The target, a FeoA family protein from Eubacteriales: MPISMGMVGSSYTIKKVSGNSDVRSHLHSMGFNEGTSVKLITQLNGDVIVHVKESRVAINKEQARHILV

The starting design, a 77-residue minibinder: MSLEEIVEDFREQLFELLVLRLGGPSKKKQRKIKKELKKEFKKIVKEAKKLPDEDAYLDYVIDKAMKAYDRIFRKFQ

The two are predicted to dock like this:
């Protein structure tokens, strides 16, 4: 499922980063890799703030839909 | 993890979310929800298989499955 459908405060393991090569490269550069743990901090209308690799990252819904947990 | 496994996991995750959001519906209601979700995913996967690549496949599945999730939630709410 996309990370935006998760429970706020829960941690998930990334199973797949989807999208075209530009989307995947951008998400990978921000630390979203398969097997990486991500904690959902806030969700609003598909937009998320997460903890990934000890950083807090804000991601819009168009990109967050590609982070599959 | 295979594309098929990712999609099967997604269906199961949506079922668990529906059970949670509906406040722990009866076992009879859960079976109806599960059947309806399986039916929707069968239709979604059938159409998604016509698409040329994995990115298009997953984008279609995500979009249609989230819409089906919302419809099922409203139906059993």
């Amino acid at each position: 499922m996309p990370i935006s459908m998760g429970m706020v405060g829960s941690s998930y393991t990334i199973k797949k980063v989807s999208g075209n090569s530009d989307v995947r490269s951008h998400l990978h550069s921000m630390g979203f890799n398969e097997g990486t743990s991500v904690k959902l901090i806030t969700q609003l209308n598909g937009d998320v703030i997460v903890h990934v690799k000890e950083s807090r990252v804000a991601i819009n819904k168009e990109q967050a839909r590609h982070i599959l947990v | 993890m295979s594309l098929e496994e990712i999609v099967e996991d997604f269906r199961e995750q949506l079922f668990e979310l529906l059970v949670l959001r509906l406040g722990g519906p009866s076992k009879k209601k859960q079976r109806k929800i599960k059947k309806e979700l399986k039916k929707e995913f069968k239709k979604i996967v059938k159409e998604a298989k016509k698409l040329p690549d994995e990115d298009a496949y997953l984008d279609y599945v995500i979009d249609k499955a989230m819409k089906a999730y919302d419809r099922i939630f409203r139906k059993f709410q």

The target's site combines nonpolar side chains (M1, P2, M5, M7, L68, V69), positive charges (strand residues K15 and K16, helical R65) and a polar loop from S18 to N20. All structures here, and every gain, loss or absence of change, come from computation rather than measurement. Edited residues always belong to the binder.

## Variant 1

Problem: The starting design has no reliable placement on the target, so its contacts are unknown. What do E12K in helix 1 and Y69F in helix 3 do?

Solution: The modelled interaction gets much stronger, and this becomes the working design. F69 rests against target M5, while K12 makes no lasting contact. Losing the hydroxyl may suit the nonpolar methionine, though neither edit is tested alone.

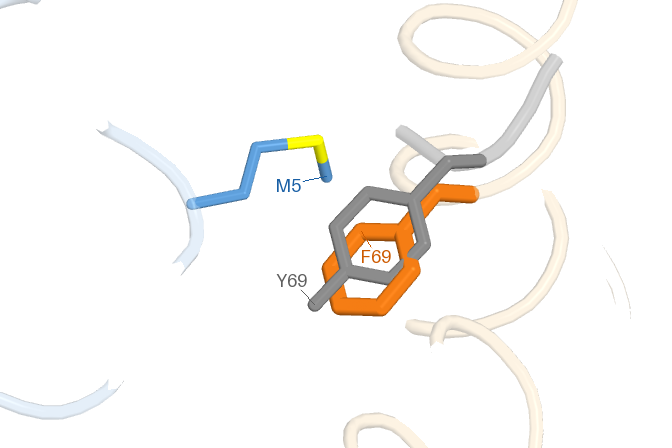
Y69F beside target M5, with the old side chain gray, the new one orange and the target blue. These views use one predicted model apiece and draw its polar contacts as dashes; some don't hold up in repeat predictions, and the text doesn't count them.

## Variant 2

Problem: Q13 in helix 1 touches target M1 and hydrogen-bonds to the backbone of target M1 and V69. D55 in helix 3 touches target G19 and bonds to its backbone. What follows from Q13W and D55L?

Solution: A much weaker modelled interaction results, with no dependable pose. Lost backbone hydrogen bonds or tryptophan's bulk could be responsible.

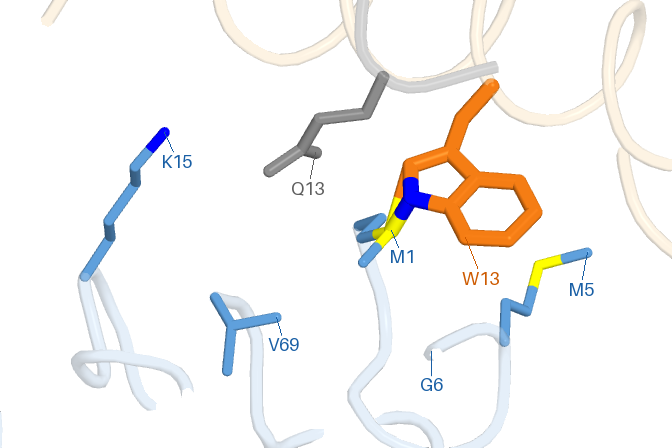
Q13W among target M1, M5, G6, K15 and V69.

## Variant 3

Problem: L17 in helix 1 meets target M5, and L58 in helix 3 lies against target K16, S18 and L68. How do L17F and L58A fare?

Solution: The modelled interaction weakens sharply, and the binder's placement becomes uncertain. Phenylalanine may crowd its neighbours, or alanine may leave a hollow.

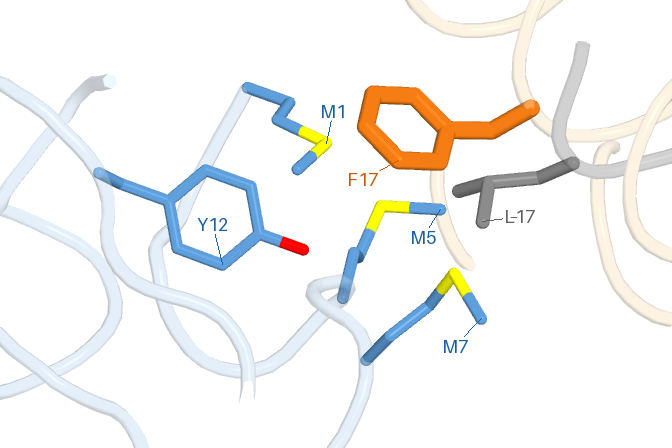
L17F near target M1, M5, M7 and Y12.

## Variant 4

Problem: L14 in helix 1 touches target M5, while L58 reaches target K16, S18 and L68. What happens with their isomers, in L14I and L58I?

Solution: The modelled interaction is far weaker. I14 still meets target M5, and binder D59 gains a backbone hydrogen bond to target R65, but I58 loses target L68. Isoleucine branches closer to the backbone, which may suit this helical packing less well.

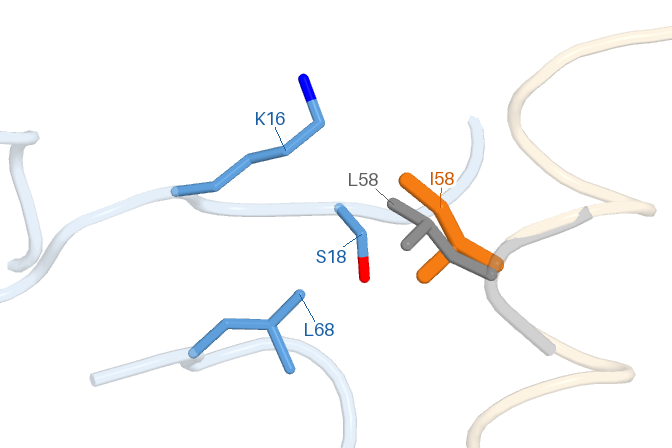
L58I with target K16, S18 and L68.

## Variant 5

Problem: D9 in helix 1 forms a salt bridge with target K15, and D63 in helix 3 grazes target R65. What do D9W and D63E bring?

Solution: They make the modelled interaction much weaker, leaving no trustworthy pose. D63E preserves charge, so removing the acid opposite target K15 seems the likelier cause.

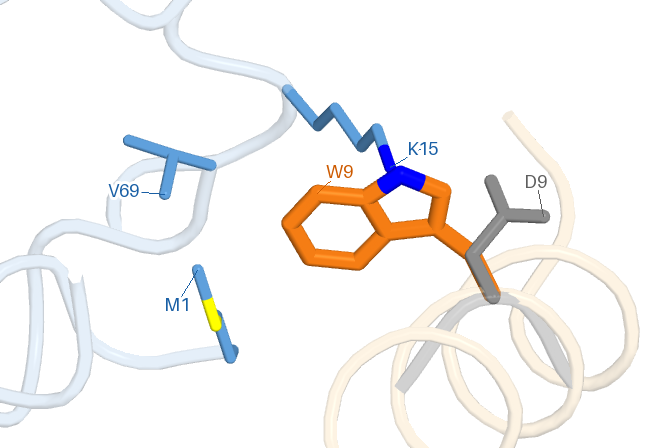
D9W laid onto the earlier design's pose, near target M1, K15 and V69.

## Variant 6

Problem: Q13 bonds to the backbone at both ends of the target chain, and E54 in helix 3 forms a salt bridge with target K16. What about Q13M with E54D?

Solution: The modelled interaction becomes far weaker, and no clear placement emerges. Methionine is near glutamine's size but lacks its hydrogen-bonding amide, and aspartate has less reach than glutamate. Either could matter.

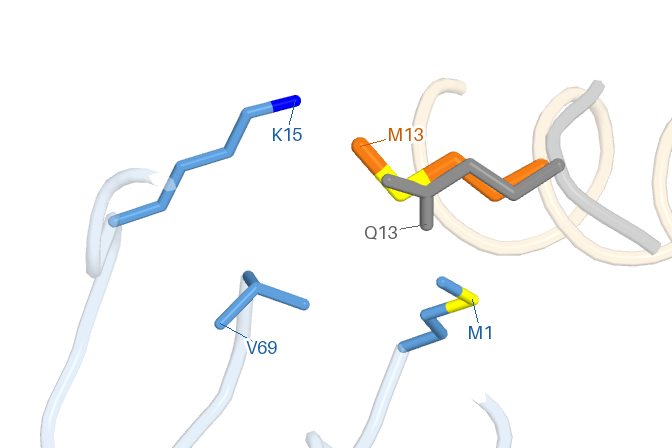
Q13M beside target M1, K15 and V69.

## Variant 7

Problem: In helix 3, D59 pairs with the charge of target R65, and I62 sits against target L68. How does the design respond to D59E and I62M?

Solution: Its modelled interaction weakens greatly, and the pose is no longer reliable. Charge and nonpolar character are preserved, which suggests that length and shape matter here.

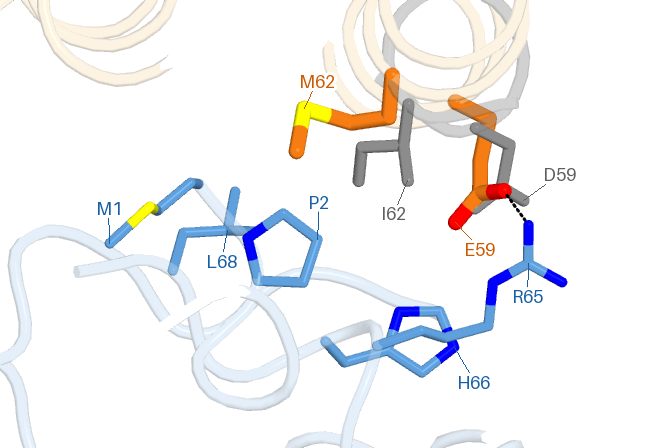
I62M and D59E near target M1, P2, R65, H66 and L68.

## Variant 8

Problem: L17 contacts target M5, and D55 bonds to the backbone of target G19. Where do L17A and D55R lead?

Solution: They lead to a far weaker modelled interaction with no settled pose. Alanine may cover the methionine poorly, and arginine may be unwelcome beside a positively charged surface.

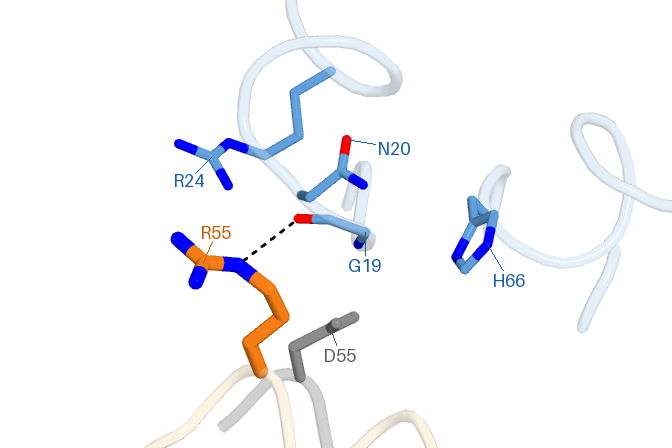
D55R with target G19, N20, R24 and H66.

## Variant 9

Problem: D9 and D59 form salt bridges with target K15 and R65, respectively. What is the effect of D9L and D59N?

Solution: The modelled interaction gets much weaker, and the binder cannot be placed with confidence. Both edits remove negative charge, probably reducing attraction to this basic site.

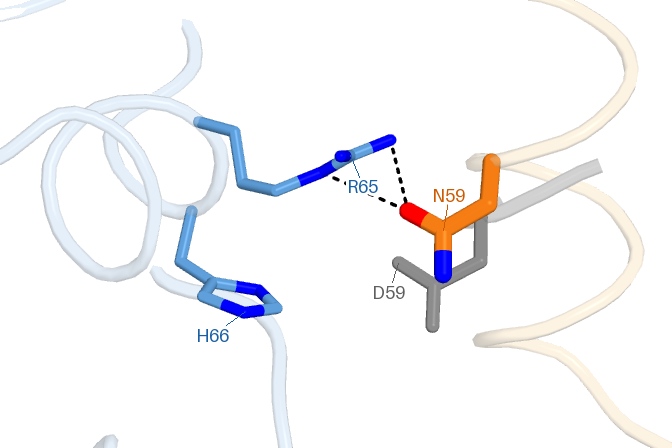
D59N beside target R65 and H66.

## Variant 10

Problem: E54 pairs with target K16, and F69 leans on target M5. What comes of E54D and F69H?

Solution: A large weakening of the modelled interaction follows. D54 has no stable partner, while H69 still touches target M5. The lost salt bridge and a more polar ring against methionine may both contribute.

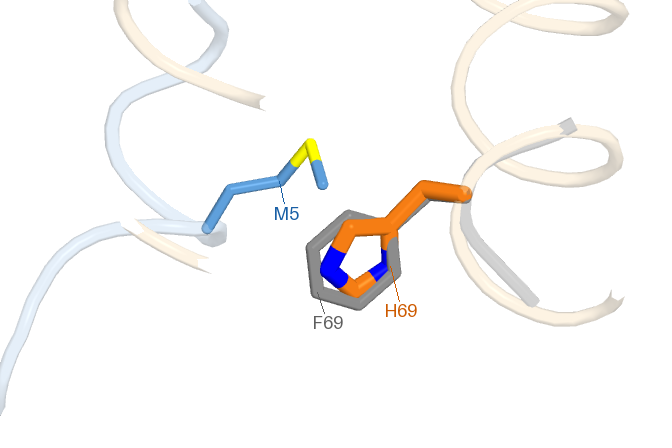
F69H next to target M5.

## Variant 11

Problem: The binder's own M1, in a loop, rests on target K15, and E54 pairs with target K16. How do M1E and E54D compare?

Solution: The modelled interaction is weaker. E1 only brushes target K15, and D54 loses the salt bridge. An acid at the chain's tip apparently cannot make up for a well-placed one on the helix.

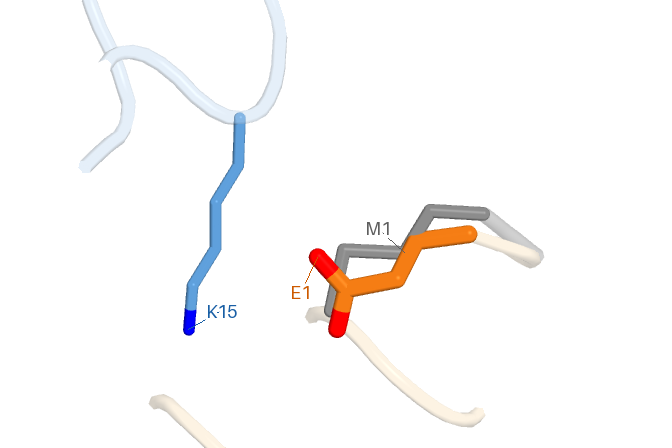
Binder edit M1E near target K15.

## Variant 12

Problem: I6 in helix 1 lies against target K16, the lysine that E54 pairs with. What do I6L and E54D change?

Solution: Together they weaken the modelled interaction. L6 touches target K15 as well as K16, but D54 holds no contact. The added packing seems not to repay the missing charge pair.

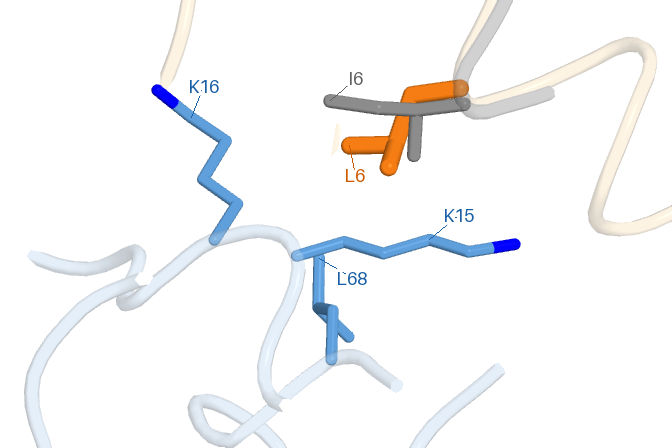
I6L with target K15, K16 and L68.

## Variant 13

Problem: L14 meets target M5, and D55 touches and hydrogen-bonds to target G19. What happens with L14F and D55V?

Solution: The modelled interaction gets stronger, and both edits enter the working design. F14 spans target M1 and M5, and V55 stays against target G19 without the hydrogen bond. Binder L17 now reaches target M1, and binder R21 bonds to the backbone of target M5. Fuller coverage of the methionines may explain the gain, though the edits' shares are unknown. Aspartate is evidently dispensable at 55, which shifts suspicion in variant 2 toward Q13W.

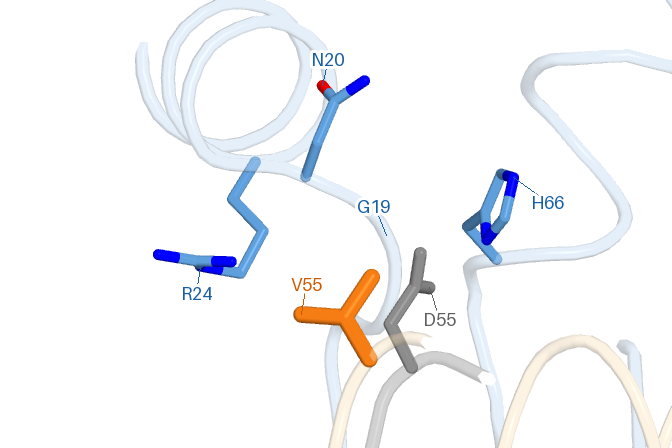
D55V with target G19, N20, R24 and H66.

## Variant 14

Problem: In helix 1, E4 has no regular target contact, while F10 lies on target M1 and P2. How do E4R and F10M fare?

Solution: A stronger modelled interaction makes this the working design. R4 has no steady partner either, and M10 only skims target M1. The contacts do not explain the gain.

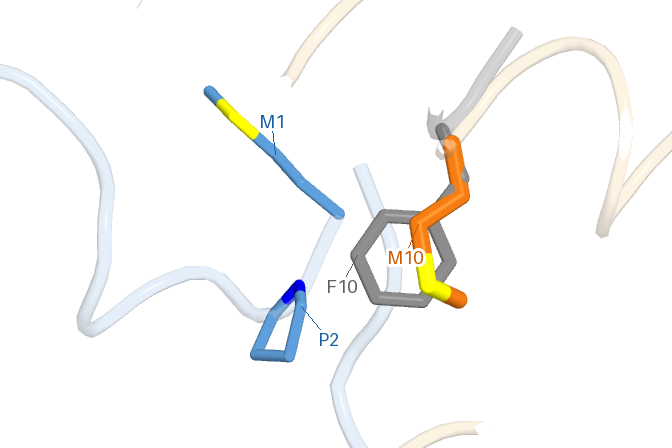
F10M beside target M1 and P2.

## Variant 15

Problem: E54 still pairs with target K16, and R74 in helix 3 makes no lasting target contact. What follows from E54D and R74K?

Solution: The modelled interaction turns far weaker. Neither new residue holds on to the target. E54D is never tested alone, but every variant containing it loses ground, suggesting that aspartate is too short to reach target K16.

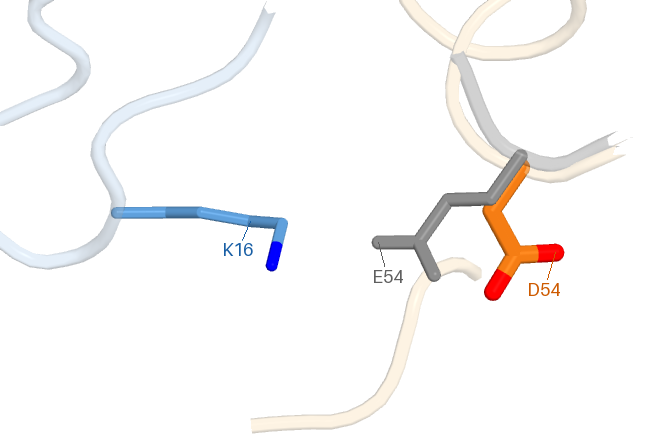
E54D near target K16.

## Variant 16

Problem: Neither V7 in helix 1 nor K67 in helix 3 consistently touches the target. What do V7I and K67E do?

Solution: The modelled interaction is essentially unchanged, and the edits are not kept. Both new residues stay out of the interface, which may be why they are tolerated.

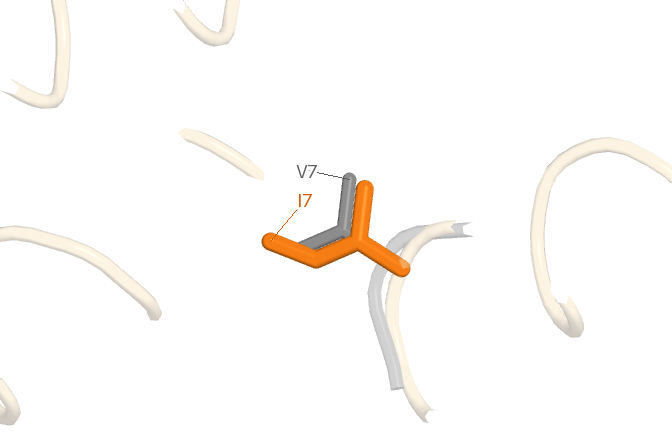
V7I, with no target residue close enough to draw.

## Variant 17

Problem: A65 in helix 3, like K67, lacks a stable target contact. What about A65G with K67E?

Solution: The modelled interaction gets much weaker. Neither new residue engages the target, so contacts offer no explanation. K67E is tolerated alongside V7I, which points to glycine, whose flexibility may destabilize the helix carrying much of the interface.

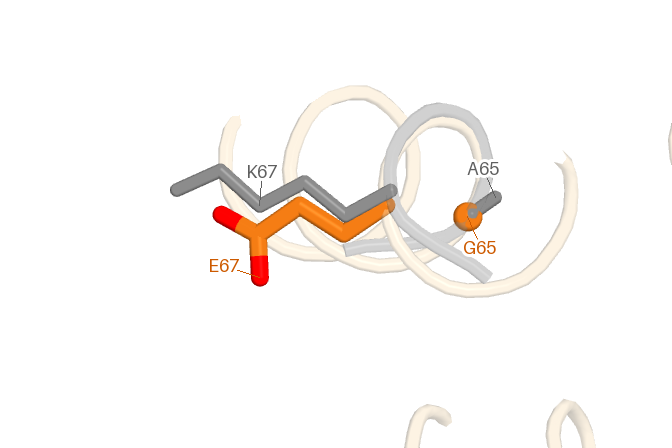
A65G and K67E, with no target residue close enough to draw.

## What the target wants

The best design is variant 14, carrying E4R, F10M, E12K, L14F, D55V and Y69F. Its modelled interaction is far stronger than the starting design's, and its interface is predicted with confidence.

Its sequence: MSLREIVEDMRKQFFELLVLRLGGPSKKKQRKIKKELKKEFKKIVKEAKKLPDEVAYLDYVIDKAMKAFDRIFRKFQ

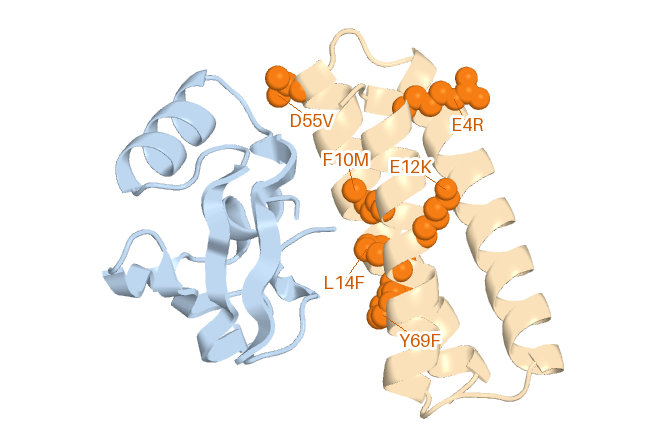
The final complex, with the target pale blue, the binder pale orange and side chains that differ from the start as orange spheres.

The predictions favor nonpolar cover for the target's methionines: binder F14 and L17 over target M1 and M5, M66 and F69 against target M5, and L20 on target M7. Along helix 3, they favor valine at 55 against target G19 and N20, leucine at 58 against target K16 and S18, and isoleucine at 62 against target R65 and L68.

Around that packing, they favor polar groups with suitable reach: binder D9 for target K15, E54 for target K16 and D59 for target R65, with Q13 and R21 hydrogen-bonding to the target's backbone.

Because the edits come in pairs, the cautions are inferences. The predictions argue against neutralizing those acids, shortening E54, replacing Q13's amide, trimming the interface leucines to alanine, placing a more polar ring at 69 or putting glycine within helix 3. Even swaps between close chemical relatives can greatly weaken the modelled interaction.